The target was ribonuclease H, type 1, from Haloquadratum.

Target sequence: MSTDNNRLILTADGAASNNQSQTDRKAGIGYVISSAGTKITEQSQFLGQGELYTNNFAEYRAVIQGLEWIRQDYDLSSVSVDIHTDSQLLINQVRGEYSTNEPHLVEQRNTLQDLVSECDECQFKHVSESDENLVGRADTLASEATQQ

Starting antibody Fv, with heavy (HC) and light (LC) chains each numbered sequentially: VH: QVQLTESGPGLVAPSQSLSITCTVSGFSGTNFIVHWVRQPPGKGLEWLVVIYLFGATYYNSALKSRLSISKDNSKSQVFLKMNSLQTDDTAMYYCARKNTMSYWGQGTTLTVSS VL: DIELTQSPATLSVTPGDSVSLSCRASQSVYSLLHWYQQKSHESPRLLIKYASTLMSGIPSRFSGSGSGTDFTLSINSVETEDFGMYFCQQGYSRILTFGGGTKLEIK

Predicted starting complex, target first:
Amino acid sequence: MSTDNNRLILTADGAASNNQSQTDRKAGIGYVISSAGTKITEQSQFLGQGELYTNNFAEYRAVIQGLEWIRQDYDLSSVSVDIHTDSQLLINQVRGEYSTNEPHLVEQRNTLQDLVSECDECQFKHVSESDENLVGRADTLASEATQQ
Amino acid sequence: QVQLTESGPGLVAPSQSLSITCTVSGFSGTNFIVHWVRQPPGKGLEWLVVIYLFGATYYNSALKSRLSISKDNSKSQVFLKMNSLQTDDTAMYYCARKNTMSYWGQGTTLTVSS
Amino acid sequence: DIELTQSPATLSVTPGDSVSLSCRASQSVYSLLHWYQQKSHESPRLLIKYASTLMSGIPSRFSGSGSGTDFTLSINSVETEDFGMYFCQQGYSRILTFGGGTKLEIK
């Protein structure tokens, strides 16, 4: 019935531990997918441990895995996705406005750009954690995931 | 399935301008990344330019002063323009899609000859 | 710009041979190197992305390795449909560059 079933909001956040040892640093992600004000799913996932598992890497993975979740049940070419993140760096890098100098982030940026290009429509919105309840929930899911 | 089709003038005189179009079909989205790559006869591949999802562009350093790229998302088309053509601009011109260029058109031949 | 040097320029082999093609970068591109195949009268086709990730539909006799400045494309037991040109391409810089290519031809 409604074309609004083809408009999804992906709210995503990544977290990394404040561990002083970079080899012991842990990263996790959280994301919430909603449509028309109704929550469809929320996910929390431990990413891994090690030097490459930084906050920025987790921010990318949260968005990427959220889009991959959507792709399992939706045809991306027939949906519109609004991506909400508190990472302005991610947004500017994905848009090509900023250079991406870290090699592991270059691969993630490219992966995300390619996923976005599969969507009928996809837009990024920078959201403040204090301005958005779903950003707060995604942050909690990500932070809890680092403890696994 | 996604297809890319290049179209252009075929034969152009030296000092004129080139305009070629890449049309993306089989894909209804408005956000796409397109590269242009050329190949002179019997030679290797030369990357020319990319246009990103929201319009950011990066150009081959040696050709930047002669190149421009634009897109029309509503028609799923990307346009390459090159000024001041010389005979050594004779090549096959390809458009390719995605960051790792996983989709390629069949190419269109440009001959620059007086 | 980052220069990519491919060697050898031409490699003549008998079907069934195993071969390695080299790509050397003028500076580190980490693992951001991709390999393409171009058969006669065809468009390039992406074989391997990010040094070692085989694209869907590419036969498992193809593999890639390396990081930093030195990269190798290997073909185990070359088949007649494998001859053609092979190009490496770095994706680390905003300004992308291709290597000069290696021609794989049947002896």
């Amino acid at each position: 019935m409604s074309t609004d079933n083809n408009r999804l909001i992906l709210t995503a956040d990544g977290a990394a531990s404040n561990n002083q040892s970079q080899t012991d640093r842990k990263a996790g992600i959280g994301y919430v997918i909603s449509s028309a004000g109704t929550k469809i799913t929320e996910q929390s996932q431990f990413l891994g441990q090690g030097e490459l598992y930084t906050n920025n890497f987790a921010e990318y993975r949260a968005v990427i895995q959220g889009l991959e979740w959507i792709r399992q049940d939706y045809d991306l070419s027939s949906v519109s996705v609004d991506i909400h993140t508190d990472s302005q760096l991610l947004i500017n890098q994905v848009r090509g406005e900023y250079s991406t100098n870290e090699p592991h982030l270059v691969e993630q940026r490219n992966t995300l750009q390619d996923l976005v290009s599969e969507c009928d429509e996809c837009q990024f919105k920078h959201v403040s954690e204090s301005d958005e309840n779903l950003v707060g929930r995604a942050d909690t899911l990500a932070s809890e995931a680092t403890q696994q | 399935q996604v297809q890319l089709t290049e179209s252009g003038p075929g034969l152009v005189a030296p000092s004129q301008s080139l305009s070629i179009t890449c049309t993306v079909s089989g894909f209804s989205g408005t956000n796409f990344i397109v590269h242009w790559v050329r190949q002179p006869p019997g030679k290797g591949l030369e990357w020319l330019v990319v246009i990103y999802l929201f319009g950011a562009t990066y150009y081959n350093s040696a050709l930047k002063s002669r190149l421009s790229i634009s897109k029309d998302n509503s028609k799923s088309q990307v346009f390459l323009k090159m000024n001041s053509l010389q005979t050594d601009d004779t090549a096959m011109y390809y458009c390719a899609r995605k960051n790792t260029m996983s989709y390629w058109g069949q190419g269109t031949t440009l001959t620059v000859s007086s | 710009d980052i220069e990519l040097t491919q060697s050898p320029a031409t490699l003549s082999v008998t079907p069934g041979d195993s071969v390695s093609l080299s790509c050397r970068a003028s500076q580190s591109v980490y693992s951001l190197l991709h390999w393409y195949q171009q058969k006669s009268h065809e468009s390039p086709r992406l074989l391997i992305k990010y040094a070692s990730t085989l694209m869907s539909g590419i036969p498992s006799r193809f593999s890639g390795s390396g990081s930093g400045t030195d990269f190798t494309l290997s073909i185990n037991s070359v088949e007649t449909e494998d001859f053609g040109m092979y190009f490496c391409q770095q994706g680390y810089s905003r300004i992308l560059t291709f290597g000069g290519g290696t021609k794989l031809e049947i002896k």

All structures and binding outcomes were computed, not measured.

## Design 1: LC Tyr50Lys

LC Tyr50, in CDR-L2, packed against target Glu107. Its replacement with lysine was predicted to impair binding severely. No reliable binding pose emerged, despite the prospect of pairing opposite charges. A long, flexible cation may have fitted poorly here. The starting design remained the running best.

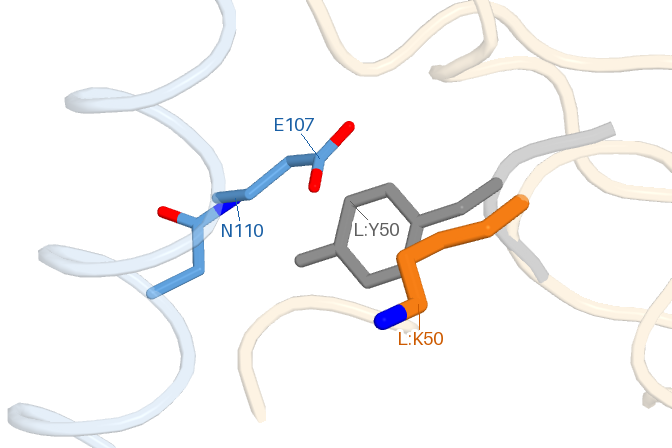
LC Tyr50Lys near target Glu107 and Asn110, with the old side chain gray, the new one orange and target residues blue. These views use one predicted model apiece and draw its polar contacts as dashes; the text counts only contacts that most of the models share.

## Design 2: HC Leu53Thr + Ala56Asp

In CDR-H2, HC Leu53 lay against target Gln113, Val116 and Ser117, and HC Ala56 against target Gly96. The predicted effect was strongly negative, and both substitutions were dropped. The complex could not be modelled with confidence. Polar groups may have been costly at these packing sites, though either change could have been responsible.

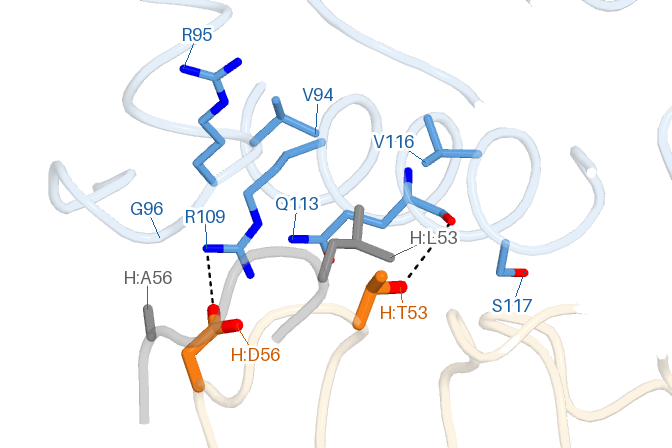
HC Leu53Thr + Ala56Asp with target residues including Gly96, Gln113, Val116 and Ser117.

## Design 3: HC Asn31Lys + Asn99Tyr

HC Asn31, in CDR-H1, grazed target Ser117, Glu121 and Cys122. HC Asn99, in CDR-H3, hydrogen-bonded to target Gln113, Asp114 and the Asn110 backbone. The pair was computed to be highly unfavorable and was discarded. No dependable pose was found. Tyrosine may have been too bulky so close to the target helix, but the lysine was not tested separately.

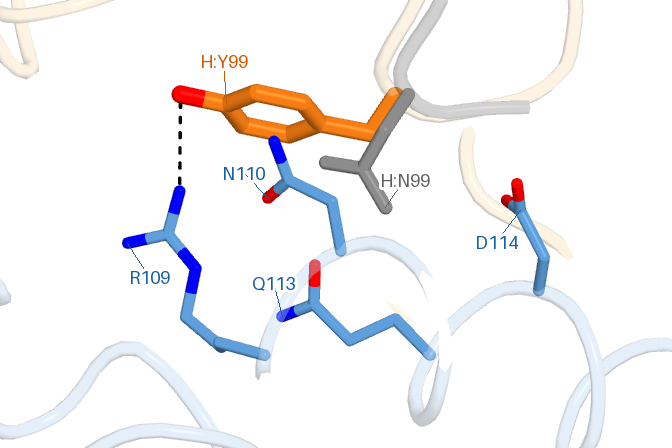
HC Asn99Tyr beside target Arg109, Asn110, Gln113 and Asp114.

## Design 4: HC Ile33Gly

HC Ile33, in CDR-H1, packed against target Gln113. Glycine was predicted to impair binding greatly and was not retained. The binder's placement became uncertain, possibly because removing the side chain left a cavity and loosened the loop.

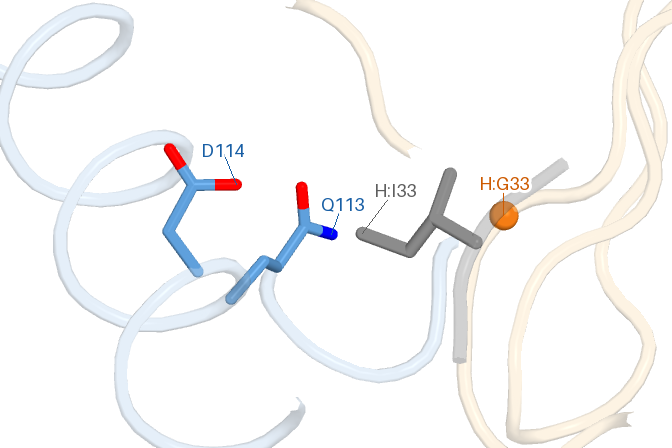
HC Ile33Gly near target Gln113 and Asp114.

## Design 5: HC Asn99Gly + LC Arg94Glu

HC Asn99 bonded to target Asn110, Gln113 and Asp114, while LC Arg94, in CDR-L3, packed against and hydrogen-bonded to target Ser99. The predicted effect was neutral, leaving the running best unchanged.

HC Gly99 only brushed target Asp114, LC Glu94 preserved both interactions with target Ser99, and HC Tyr52 gained contact with target Gly96. Either the asparagine's hydrogen bonds contributed little overall or the other changes offset their loss.

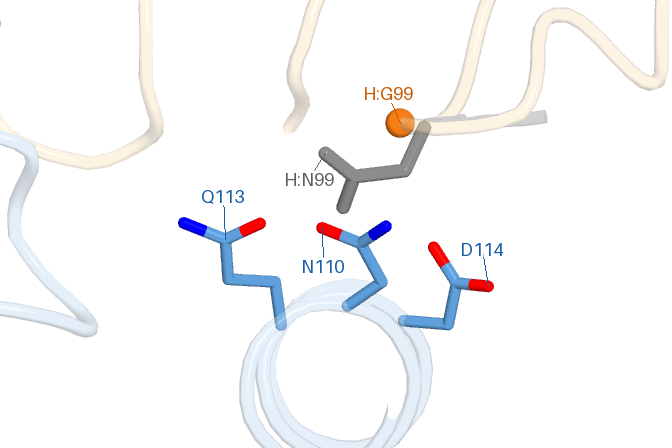
HC Asn99Gly beside target Asn110, Gln113 and Asp114.

## Design 6: HC Lys98Tyr

HC Lys98, in CDR-H3, packed against target Asp114 and formed a salt bridge with target Glu118. Tyrosine was predicted to improve binding markedly, and this design became the running best.

The ring rested on both acidic residues. HC Phe27 also gained packing with target Cys119, while HC Ser28 hydrogen-bonded to target Asp120 and HC Arg97 to the target Ser117 backbone. Exposed salt bridges often yield little because water competes for both charges, so a broad ring may have seated the heavy chain better against the helix end.

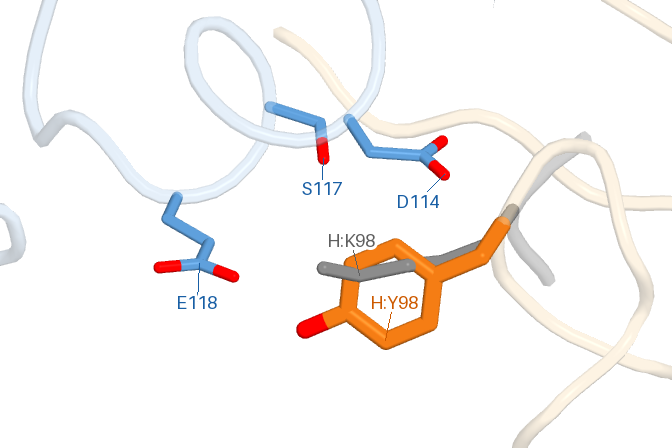
HC Lys98Tyr with target Asp114, Ser117 and Glu118.

## Design 7: HC Arg97Lys + LC Tyr50His

In the running best, HC Arg97 of CDR-H3 bonded to the target Ser117 backbone, and LC Tyr50 packed against target Glu107 and hydrogen-bonded to target Asn110. The combination had a large negative predicted effect and was set aside.

LC His50 kept both interactions, but HC Lys97 scarcely reached target Ser117. HC Asn99 lost hydrogen bonds to target Asp114 and the Asn110 backbone, while new ones linked it to the Asn110 side chain and LC Ser31 to target Glu107. Losing arginine's reach was a plausible cause, although it was not isolated.

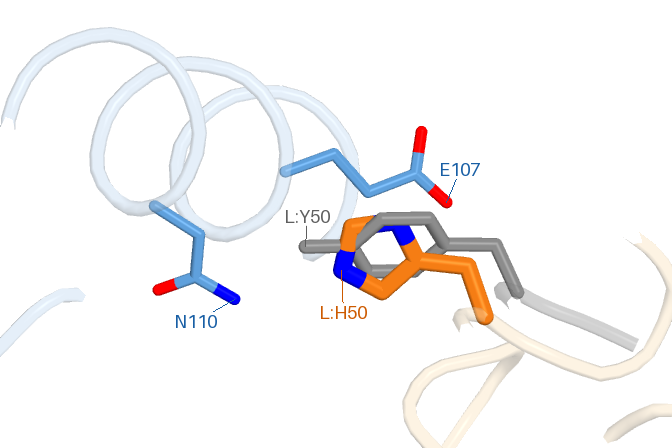
LC Tyr50His near target Glu107 and Asn110.

## Design 8: HC Asn99Ser + LC Arg94Glu

HC Asn99 engaged target Asn110, Gln113 and Asp114. LC Arg94 now bonded to the target Tyr98 backbone and lay against target Ser99. Together the substitutions were computed to be favorable, and both entered the running best.

HC Ser99 retained hydrogen bonds to target Gln113 and Asp114, though not to the Asn110 backbone. LC Glu94 bonded to target Ser99, and HC Ser28 lost its bond to target Asp120. Serine may have supplied useful polarity in less space than asparagine. Design 5 had a different background, however, so neither substitution could be credited alone.

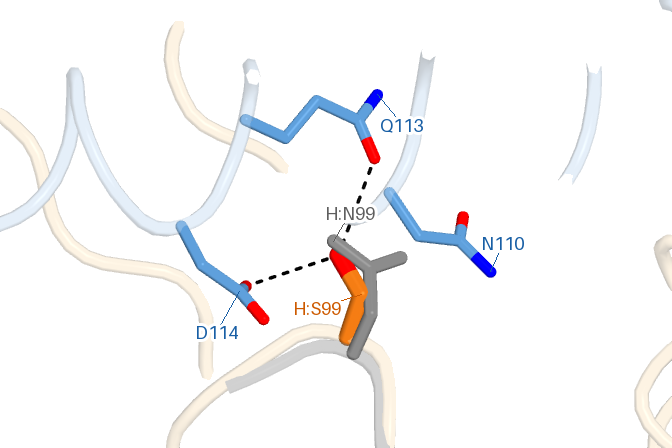
HC Asn99Ser beside target Asn110, Gln113 and Asp114.

## Design 9: HC Tyr52Phe + LC Leu32Phe

HC Tyr52, in CDR-H2, contacted target Gln113, and LC Leu32, in CDR-L1, contacted target Pro103 and Val106. The two phenylalanines were predicted to impair binding substantially and were not kept.

Both preserved the earlier packing, and LC Phe32 also reached target Glu107. HC Ser28 bonded again to target Asp120, and HC Asn31 to the target Cys122 backbone. These contacts did not explain the outcome.

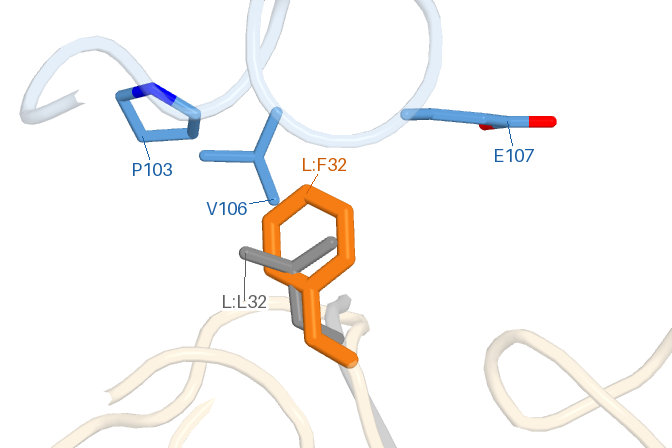
LC Leu32Phe with target Pro103, Val106 and Glu107.

## Design 10: HC Leu53Arg + LC Tyr50Met

HC Leu53 packed against target Gln113, Val116 and Ser117, while LC Tyr50 engaged target Glu107 and Asn110. This pair was computed to be very unfavorable, so the running best stood. No trustworthy pose was obtained. As in design 2, a polar residue may have suited the surface around target Val116 poorly, although the methionine could also have contributed.

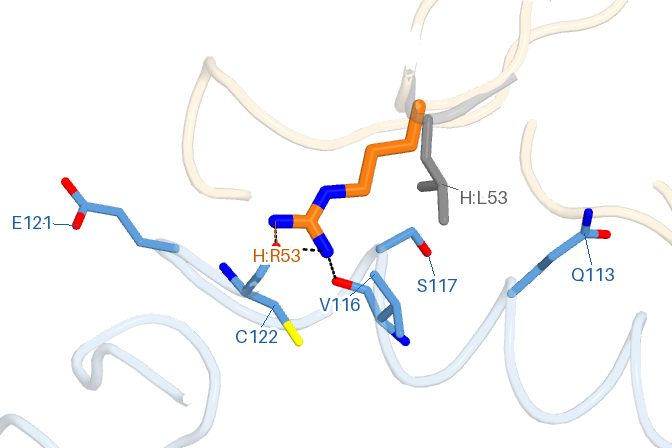
HC Leu53Arg near target Gln113, Val116, Ser117, Glu121 and Cys122.

## Design 11: HC Tyr52Trp + Leu53Pro

HC Tyr52 and Leu53 both touched target Gln113, with the leucine extending to target Val116 and Ser117. The predicted effect was positive, and both substitutions were carried forward.

HC Trp52 spanned target Gly96, Arg109 and Gln113, and HC Pro53 kept contact with target Gln113 and Val116. Neighboring HC Phe54 gained packing on target Val94 and Val116, and HC Asn31 bonded to the target Cys122 backbone. Hydrogen bonds were lost from HC Tyr58 to target Gly96, HC Ser99 to target Gln113, and LC Glu94 to target Ser99. Broader packing and a stiffer loop may together have outweighed those losses.

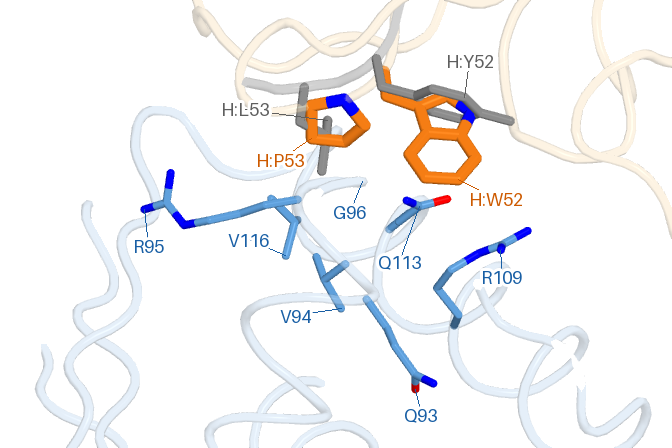
HC Tyr52Trp + Leu53Pro with target residues including Val94, Gly96, Arg109, Gln113 and Val116.

## Design 12: LC Tyr50Pro + Gly91Asp

LC Tyr50 contacted target Glu107 and Asn110, whereas LC Gly91, in CDR-L3, lay at the fringe of target Val106. Predicted binding was essentially unchanged, and the pair was not adopted.

LC Pro50 made only marginal contact with target Glu107, but LC Asp91 hydrogen-bonded to target Asn110. LC Tyr92 gained packing on target Pro103 and Val106, and LC Glu94 formed a salt bridge with target Arg109. CDR-L3 thus appeared to compensate for the missing tyrosine.

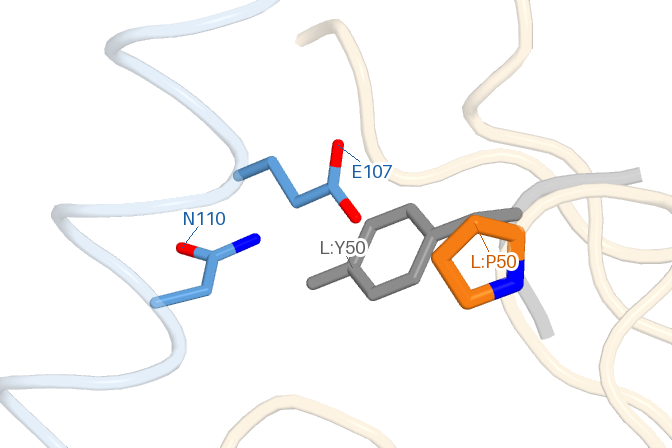
LC Tyr50Pro near target Glu107 and Asn110.

## Design 13: HC Trp52Glu

HC Trp52 covered target Gly96, Arg109 and Gln113. Glutamate was computed to be about neutral, so tryptophan stayed in the running best.

HC Glu52 formed a salt bridge with target Arg109 and a hydrogen bond with target Gln113, and LC Glu94 regained its bond to target Ser99. Matched polar interactions apparently substituted for aromatic packing.

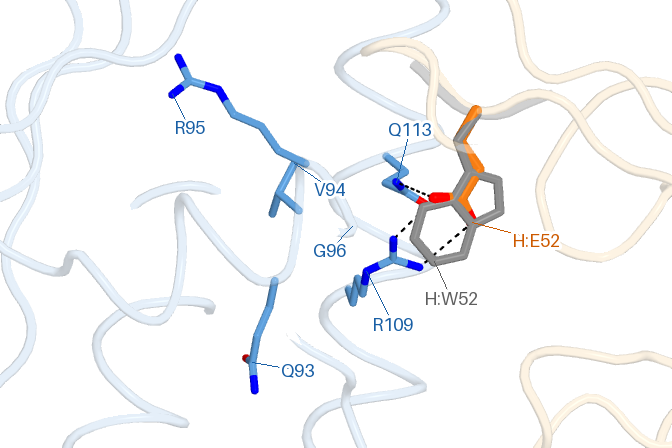
HC Trp52Glu with target residues including Gly96, Arg109 and Gln113.

## Design 14: HC Ile33Leu + LC Gly91Ser

HC Ile33 packed against target Gln113 and Ser117, and LC Gly91 grazed target Val106. The substitutions made little predicted difference to binding and were not taken up.

HC Leu33 kept only the target Gln113 contact, while LC Ser91 lightly touched target Val106 and Asn110. Unlike glycine in design 4, leucine probably preserved enough bulk at HC position 33.

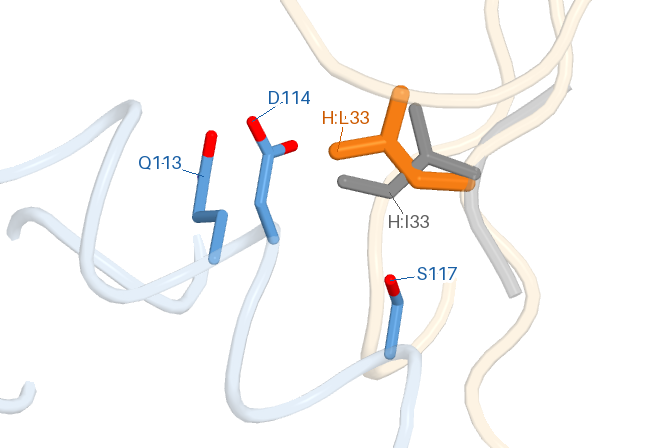
HC Ile33Leu near target Gln113, Asp114 and Ser117.

## Overall result and target preferences

Design 11 was the best overall, combining HC Tyr52Trp + Leu53Pro + Lys98Tyr + Asn99Ser with LC Arg94Glu. Its interface was modelled confidently, and it was predicted to bind far better than the starting design.

Final sequence: VH: QVQLTESGPGLVAPSQSLSITCTVSGFSGTNFIVHWVRQPPGKGLEWLVVIWPFGATYYNSALKSRLSISKDNSKSQVFLKMNSLQTDDTAMYYCARYSTMSYWGQGTTLTVSS VL: DIELTQSPATLSVTPGDSVSLSCRASQSVYSLLHWYQQKSHESPRLLIKYASTLMSGIPSRFSGSGSGTDFTLSINSVETEDFGMYFCQQGYSEILTFGGGTKLEIK

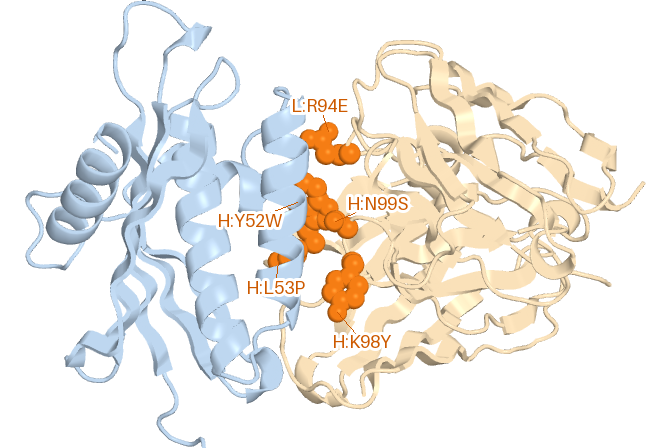
The whole final complex, with the target pale blue, the binder pale orange and side chains differing from the start as orange spheres.

The predictions favored covering the target helix from Pro103 to Glu118. The clearest preference was for tyrosine over lysine at HC 98, against target Asp114 and Glu118. Beside it, the best design had a small hydrogen-bonding serine at HC 99, introduced with LC Glu94, and kept HC Arg97 reaching the target Ser117 backbone.

Around target Gln113 and Val116, the predictions favored aliphatic bulk at HC 33 and a nonpolar residue at HC 53, with HC Phe54 covering target Val94 and Phe124. HC 52 accepted either tryptophan or glutamate facing target Arg109. LC Tyr30 and Leu32 covered target Pro103, and LC Tyr50 met target Glu107 and Asn110; its replacement was tolerated only alongside new CDR-L3 contacts.

The predictions argued against glycine at HC 33 and lysine at LC 50. On weaker evidence from paired substitutions, they also disfavored polar residues at HC 53, aspartate at HC 56, lysine at HC 31 or 97, a large ring at HC 99, and phenylalanine at both HC 52 and LC 32.